How does an antibody grip a largely helical surface where greasy leucines lie beside charged and polar side chains? Covering the leucines is generally favorable, but taking water away from their neighbors has a cost. This site on a YciI-like protein from Alteromonadales poses that problem for an antibody Fv. All structures and binding effects here come from computation, not from experiment.

Target: MLVQFNCIDHPSSMQNIRLEHLGAHLAWVEENMANICVAGPLKDNGEIVGSLYVLATEGIDEAKAILFSDPYYLANIWQTVTIHEFNAYAGNWVGGKNWPT

Starting Fv: VH: EVQLVQSGAEVKKPGSSVKVSCKASGGTHNLLLASWVRQAPGQGLEWMGAILLMYDEINYAQKFQGRVTITADESTSTAYMELSSLRSEDTAVYYCARNHGYSLGPYYWGQGTLVTVSS VL: NFMLTQPHSVSESPGKTVTISCTRSSGSIRRNQLQWYQQRPGSAPTTVIYEGDKRPSGVPDRFSGSIDSSSNSASLTISGLKTEDEADYYCQSLDTDAFADVFGGGTKLTVL

Here is the predicted structure of the unmutated complex.
Amino acid sequence: MLVQFNCIDHPSSMQNIRLEHLGAHLAWVEENMANICVAGPLKDNGEIVGSLYVLATEGIDEAKAILFSDPYYLANIWQTVTIHEFNAYAGNWVGGKNWPT
Amino acid sequence: EVQLVQSGAEVKKPGSSVKVSCKASGGTHNLLLASWVRQAPGQGLEWMGAILLMYDEINYAQKFQGRVTITADESTSTAYMELSSLRSEDTAVYYCARNHGYSLGPYYWGQGTLVTVSS
Amino acid sequence: NFMLTQPHSVSESPGKTVTISCTRSSGSIRRNQLQWYQQRPGSAPTTVIYEGDKRPSGVPDRFSGSIDSSSNSASLTISGLKTEDEADYYCQSLDTDAFADVFGGGTKLTVL
Repeated sequence: MLVQFNCIDHPSSMQNIRLEHLGAHLAWVEENMANICVAGPLKDNGEIVGSLYVLATEGIDEAKAILFSDPYYLANIWQTVTIHEFNAYAGNWVGGKNWPT
Repeated sequence: EVQLVQSGAEVKKPGSSVKVSCKASGGTHNLLLASWVRQAPGQGLEWMGAILLMYDEINYAQKFQGRVTITADESTSTAYMELSSLRSEDTAVYYCARNHGYSLGPYYWGQGTLVTVSS
Repeated sequence: NFMLTQPHSVSESPGKTVTISCTRSSGSIRRNQLQWYQQRPGSAPTTVIYEGDKRPSGVPDRFSGSIDSSSNSASLTISGLKTEDEADYYCQSLDTDAFADVFGGGTKLTVL
């Protein structure tokens, strides 16, 4: 299954904490690459305001266990983490038309 | 193994500018950080600034703010440092340094570039 | 903004052990952001310890690094001293608030 995480940084000043933990975060990304469909920072007016993840796992509890081991999560960078099951029905990253027939 | 090769020594007059290059070769091309550090004769290591390529973020030591420009050309794996309005106290060996893996500190060092500022 | 303070010089006999300290003036010292460099006269610095206690490939295991949180300091320990260890040693740490590298003033190691 696919699980989407929308992670929103605390207001202001998270960039120094992101830099402090960037090396550990990138190591975590490489270690978990097999479960990451897409991941990256969210920007508003050129500034990082959050992170988006889509993980492929057997269930939502497994996806949570992976994300909650992210050094960025452990550093308390995010004010909110919104979690939903995702269906990749369309897109050039997922082979075009991928909806049920 | 990453190797850093810097441009050759330079002799400059006061008020001029110098641009030092630092080309990375060998190892991986995923270098995240380029740092510039100088050393005046008989003195310690002095950080000048760095570029963090992932965020396109450039930071300068306050002492050099307004005189130093750090750039990178990723297509050639080359970092640059330009210092303007040169003075005799800018006579130093200028080093570049790059990170290793996901460790975001100076790790690989160039051979150094001697810049001599004299009238 | 913080400073890293090192002793100006240390000396010890061949075969003995020396420890070089690096004390952070404000804020907590962080292992994963702390490096040690060796610089022989006329040469570029080389990394002997990174991330507080890790050795680059080719650095002898007689070089070790440690952190003491209670004294807010790092230490470089060189055991089995050799005459080739005679050099200047610098610690360095990242100031994440200023996005700047901070270097210690350096320590001249003499092997007598």

Numbering is sequential along each chain and follows no antibody scheme. Binder residues carry VH or VL, and the rest belong to the target. Each step is compared with the parent sequence, meaning the best design up to that point.

## Step 1: VH 104 and VL 30

VH L104, in CDR-H3, rests against L22, while VL R30, in CDR-L1, forms a salt bridge with E20. Where does a variant with VH L104→D and VL R30→S land relative to the parent sequence?

Far below it in predicted binding, and no reliable pose emerges. Placing a charge beside a leucine and removing a salt bridge could both be costly, but their effects cannot be separated.

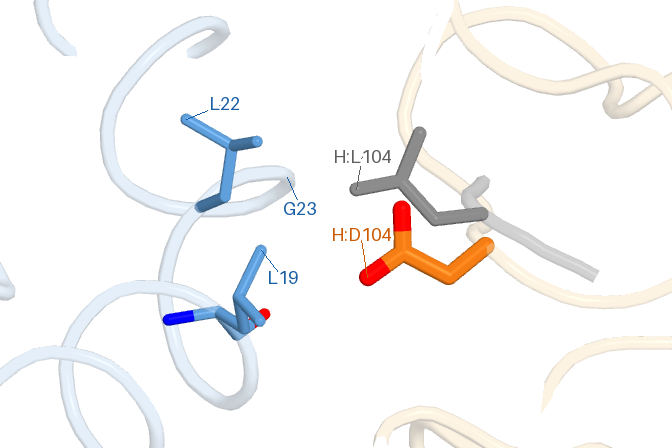
VH L104→D, laid onto the parent's pose near L19, L22 and G23, with the old side chain gray, the new one orange and target residues blue. Throughout, dashed lines are the polar contacts of just the one model drawn; the discussion ignores those that don't recur across predictions.

## Step 2: VH 102

VH Y102, in CDR-H3, lies across G23, L26, A27 and E30 and hydrogen-bonds to E30. Does VH Y102→L leave binding intact?

No, predicted binding is severely impaired, and the Fv cannot be placed with confidence. Glycine leaves a shallow spot on a helix, which a flat ring probably covers better than a branched chain.

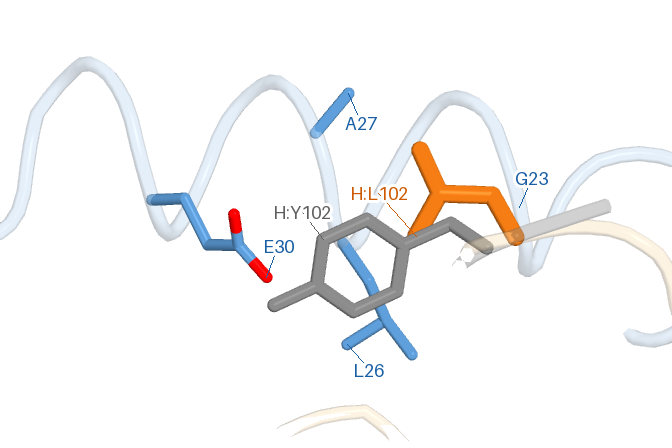
VH Y102→L with G23, L26, A27 and E30.

## Step 3: VH 57 and VL 30

VH E57, in CDR-H2, only grazes Q15, and VL R30 pairs with E20. What would you expect VH E57→L with VL R30→K to do to binding strength, if anything?

Strengthen it, the prediction says, and both mutations enter the parent sequence. VH L57 meets Q15 and L19, while VL K30 keeps the salt bridge. Nearby, VH Y55 gains contact with R18, and VH D56 pairs with K43. The new hydrophobic contact is a plausible cause, though neither mutation is tested alone.

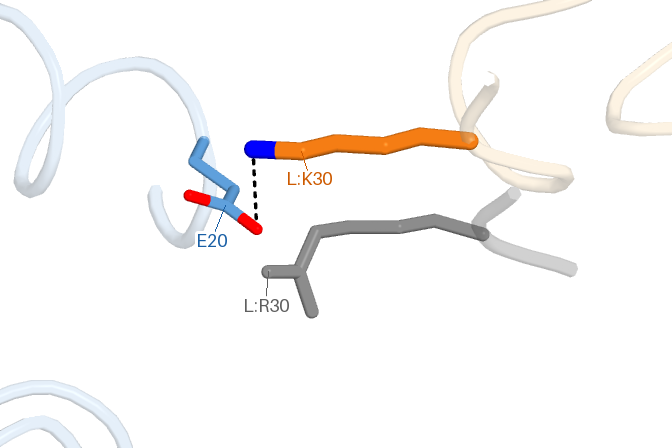
VL R30→K with E20.

## Step 4: VH 57

VH L57 now sits against Q15 and L19. Where does the VH L57→V variant land relative to the parent sequence?

Below it, as computed. Valine just brushes Q15 and misses L19, and VH M54 loses contact with L22. The shorter side chain seems to lack the necessary reach.

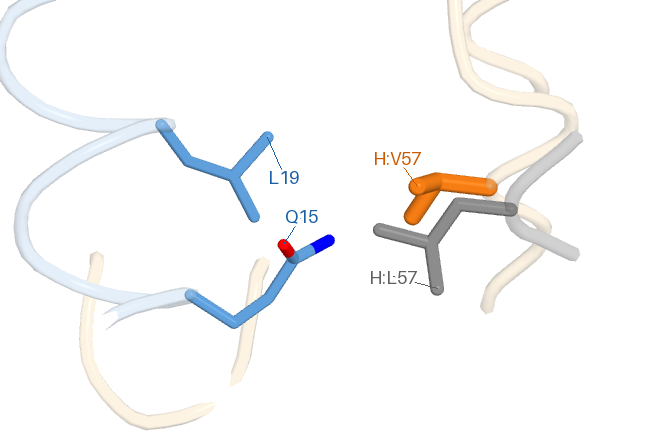
VH L57→V with Q15 and L19.

## Step 5: VH 32 and VH 54

VH L32, in CDR-H1, hardly reaches L26, whereas VH M54, in CDR-H2, covers L22 and L26. Do VH L32→Y and VH M54→K leave binding intact?

No, modelled binding falls sharply, with no dependable pose. Lysine may bring an unpaired charge onto the leucines, tyrosine may crowd the interface, or both.

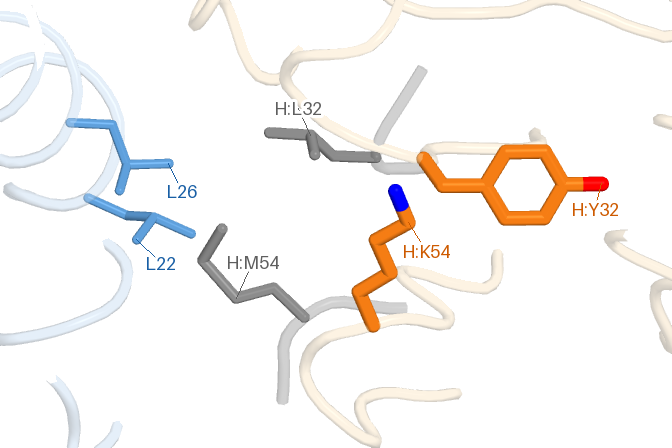
VH M54→K and VH L32→Y with L22 and L26.

## Step 6: VH 102

The ring of VH Y102 spans G23, L26, A27 and E30, with a hydrogen bond to E30. What would you expect from VH Y102→T?

Much weaker predicted binding. Threonine retains L26 and A27 but reaches neither G23 nor E30, and VH Y55 and VH L57 both lose L19. A hydroxyl on a short side chain apparently cannot stand in for the ring's length and breadth.

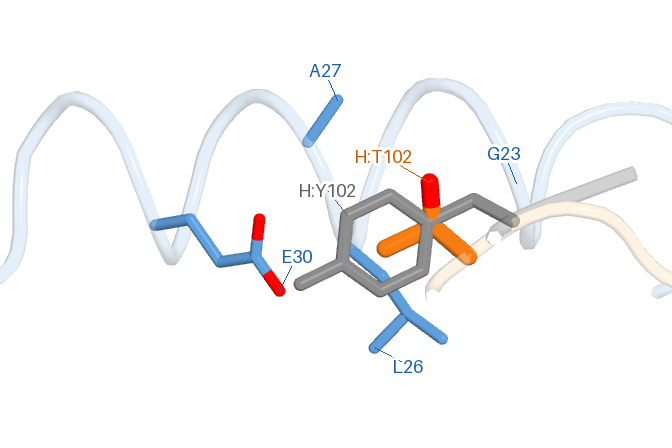
VH Y102→T with G23, L26, A27 and E30.

## Step 7: VL 33

VL Q33, in CDR-L1, makes only glancing contact with E20. Where does VL Q33→F land relative to the parent sequence?

Above it in predicted binding, so the mutation is carried forward. Phenylalanine settles against E20, although VH L57 and VL T96 lose contact with L19. Glutamate has methylene groups behind its charge, and the ring probably covers these while leaving the carboxylate to VL K30.

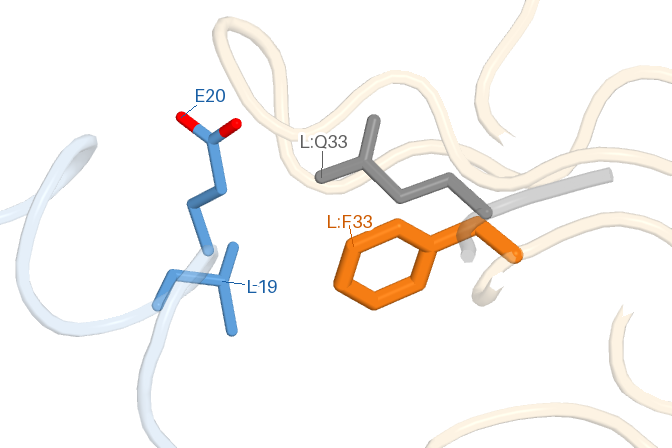
VL Q33→F with L19 and E20.

## Step 8: VH 54

VH M54 touches both L22 and L26. Does VH M54→W leave binding intact?

No, it is predicted to impair binding. Tryptophan keeps L26 but gives up L22, while VL T96 regains L19. Flexible methionine likely fits between the leucines in a way that a rigid indole cannot.

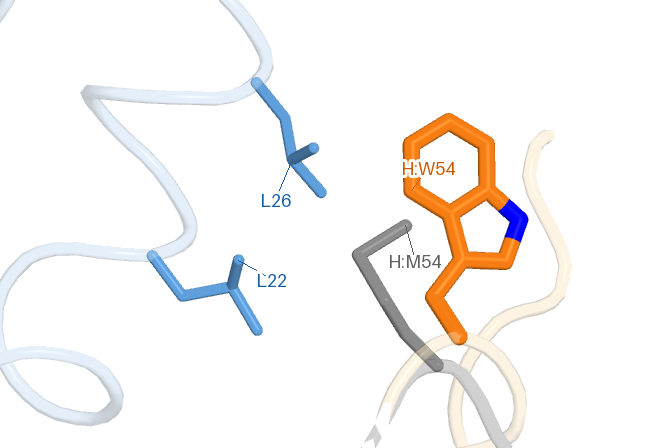
VH M54→W with L22 and L26.

## Step 9: VH 102 and VL 33

VH Y102 covers the helix from G23 to E30, and VL F33 leans on E20. What would you expect VH Y102→L with VL F33→N to do?

Weaken binding greatly, by prediction. VH L102 touches L26, A27 and E30 but loses G23 and the hydrogen bond. VL N33 makes no lasting contact, though VL T96 picks up L19. The leucine was very damaging alone in step 2, so it could explain much of this loss.

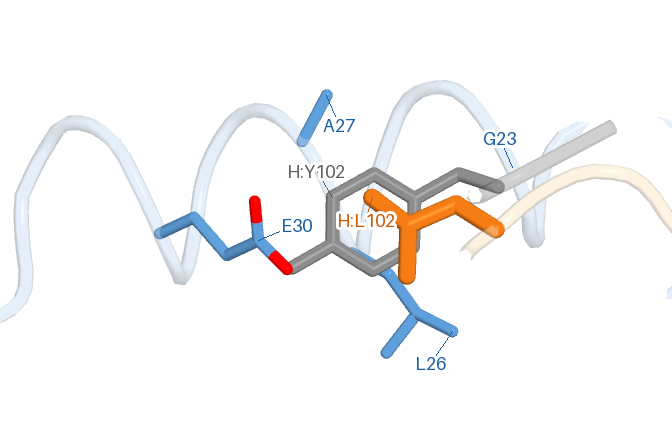
VH Y102→L with G23, L26, A27 and E30.

## Step 10: VH 55 and VL 33

VH Y55, in CDR-H2, contacts R18, L22 and I48 and hydrogen-bonds to Y72, while VL F33 lies against E20. Where does a variant with VH Y55→I and VL F33→N land?

Below the parent sequence in the prediction. VH I55 loses the Y72 bond but keeps the other contacts, adding L19 and a backbone hydrogen bond to Q15. VH L57 and VL T96 also reach L19, but VL N33 lets go of E20. Since isoleucine looks well accommodated, the lost VL ring is the likelier cause, though the pair cannot prove it.

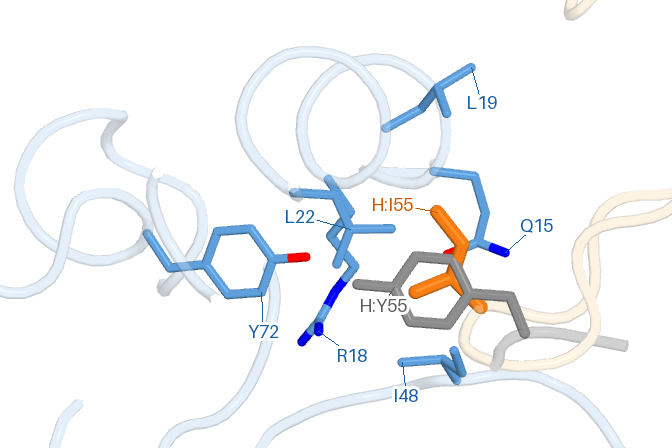
VH Y55→I with Q15, R18, L19, L22, I48 and Y72.

## Step 11: VL 33 and VL 97

VL F33 covers E20, and VL D97, in CDR-L3, skims N16. Do VL F33→K and VL D97→W leave binding intact?

No, computed binding weakens. Yet VL K33 touches E20 and hydrogen-bonds to its backbone, VL W97 rests on N16, and VL T96 gains L19. These contacts do not explain the decline.

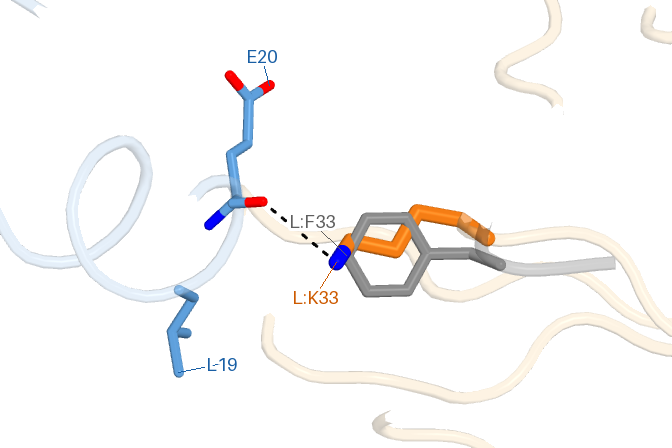
VL F33→K with L19 and E20.

## Step 12: VL 33

VL F33 shares E20 with VL K30. What would you expect VL F33→R to do to binding strength, if anything?

Weaken it, according to the prediction. Arginine scarcely meets E20, and the VL K30 salt bridge disappears, although VL T96 gains L19. A second positive charge may disturb the existing ion pair while failing to replace the ring's packing.

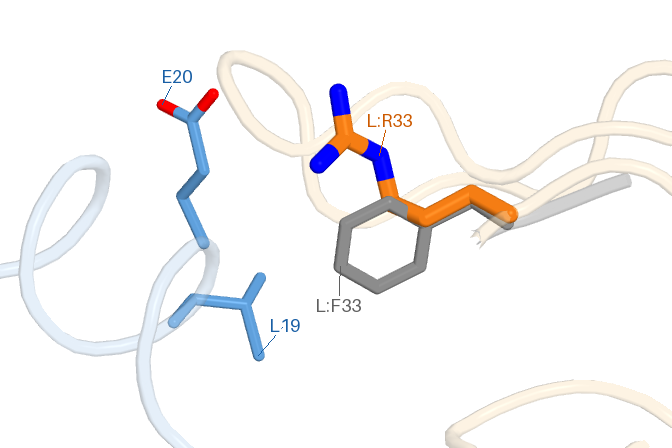
VL F33→R with L19 and E20.

## Step 13: VH 55

VH Y55 lies among R18, L22 and I48 and bonds to Y72. Where does VH Y55→S land relative to the parent sequence?

Below it in modelled binding. Serine retains only a faint contact with L22, and VH L52 loses that residue, while VL K30 gains packing against E20. Serine is probably too small and polar to fill this space.

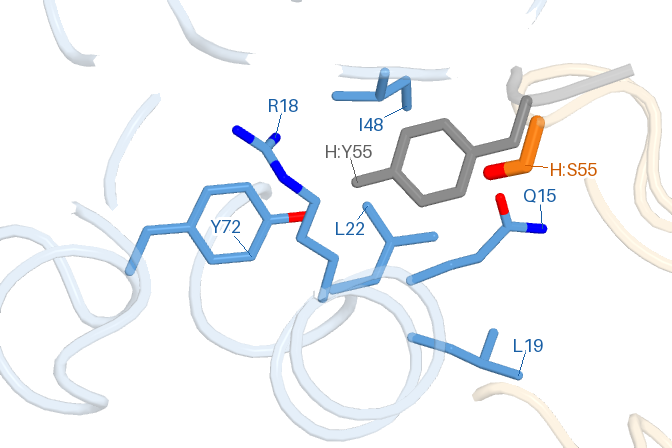
VH Y55→S with Q15, R18, L19, L22, I48 and Y72.

## Step 14: VH 102 and VL 97

VH Y102 covers G23, L26, A27 and E30 and bonds to E30, while VL D97 grazes N16. Do VH Y102→F and VL D97→Y leave binding intact?

Yes, predicted binding is essentially untouched, and the parent sequence stays. VH F102 preserves the packing without the hydrogen bond, and VL Y97 both touches N16 and hydrogen-bonds to it. This suggests that the ring at VH 102 matters more than its hydroxyl, though a gain at VL 97 could mask a loss.

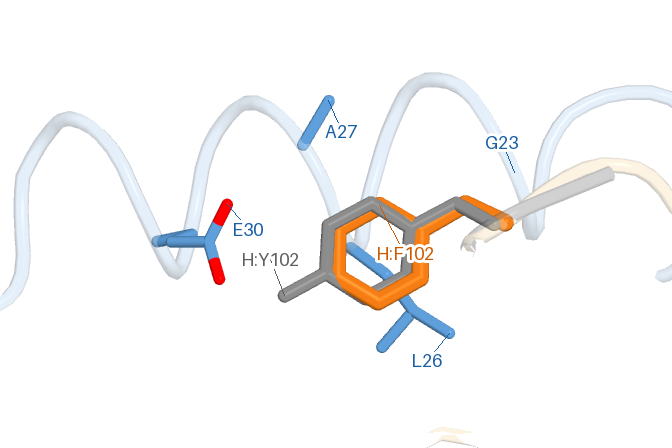
VH Y102→F with G23, L26, A27 and E30.

## Step 15: VH 104 and VL 99

VH L104 contacts L22, and VL F99, in CDR-L3, contacts L19. What would you expect from VH L104→W with VL F99→G?

A large drop in predicted binding, with no trustworthy pose to inspect. Tryptophan may overfill the space by L22, while glycine removes a ring from L19 and may loosen its loop. Either could be responsible.

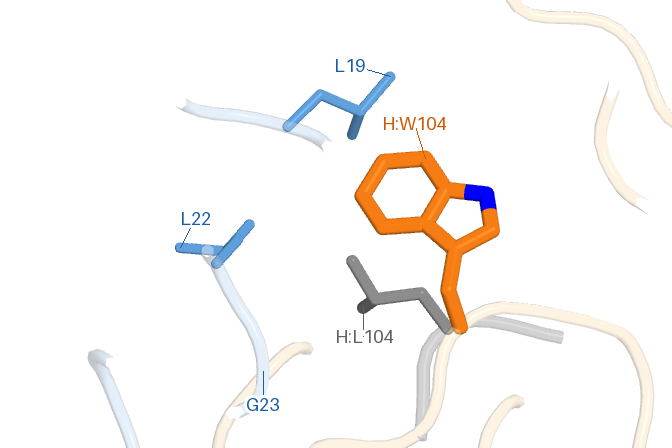
VH L104→W, laid onto the parent's pose near L19, L22 and G23.

## Step 16: VH 55

VH Y55 still contacts R18, L22 and I48, with its hydrogen bond to Y72. Where does VH Y55→L land relative to the parent sequence?

Above it in predicted binding, and the mutation is kept. Leucine gives up I48 and Y72, nestles against R18, L19 and L22, and makes a backbone hydrogen bond to Q15. VH L57 and VL T96 regain L19. A closer fit to the helix seems to outweigh tyrosine's longer reach, consistent with isoleucine's similar contacts in step 10.

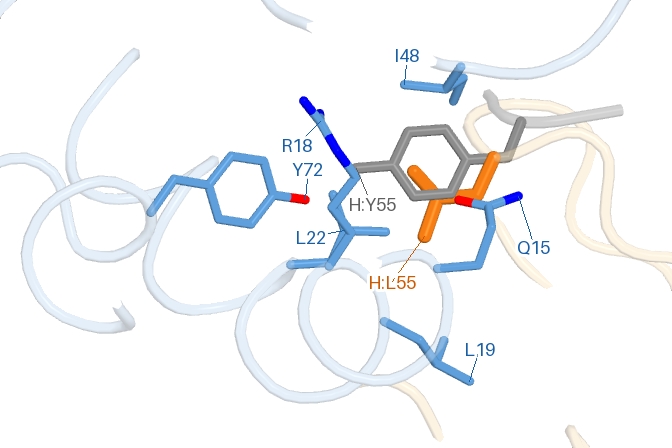
VH Y55→L with Q15, R18, L19, L22, I48 and Y72.

## The resulting design

The step 16 variant is the best of the series. It carries VH E57→L, VH Y55→L, VL R30→K and VL Q33→F, ranks far above the start in predicted binding, and has a confidently modelled interface.

Final Fv: VH: EVQLVQSGAEVKKPGSSVKVSCKASGGTHNLLLASWVRQAPGQGLEWMGAILLMLDLINYAQKFQGRVTITADESTSTAYMELSSLRSEDTAVYYCARNHGYSLGPYYWGQGTLVTVSS VL: NFMLTQPHSVSESPGKTVTISCTRSSGSIKRNFLQWYQQRPGSAPTTVIYEGDKRPSGVPDRFSGSIDSSSNSASLTISGLKTEDEADYYCQSLDTDAFADVFGGGTKLTVL

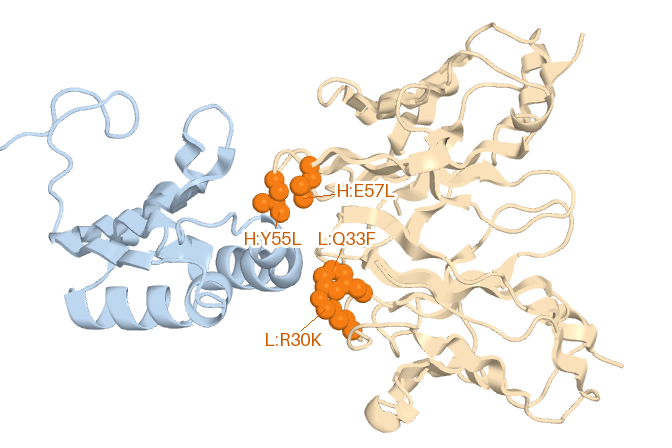
The whole final complex, with the target pale blue, the binder pale orange and side chains that differ from the start as orange spheres.

What does this target want from a binder? The predictions favor well-fitted hydrophobic cover for L19, L22 and L26. CDR-H2 supplies much of it, with flexible methionine at VH 54 and leucines at VH 55 and VH 57. VH L52 and VH L104 add to the cover on L22, and VL L94, VL T96 and VL F99 gather around L19, though none of these is tested alone.

They also favor an aromatic ring at VH 102, lying over G23 and reaching E30, and phenylalanine at VL 33 against E20. Charged residues fit where they have partners, as VL K30 does with E20 and VH D56 with K43.

The predictions argue against leucine or threonine at VH 102, serine at VH 55, valine at VH 57, tryptophan at VH 54 and arginine at VL 33. Paired mutations suggest, less firmly, avoiding charge at VH 54 or VH 104, extra bulk at VH 104 and loss of the ring at VL 99.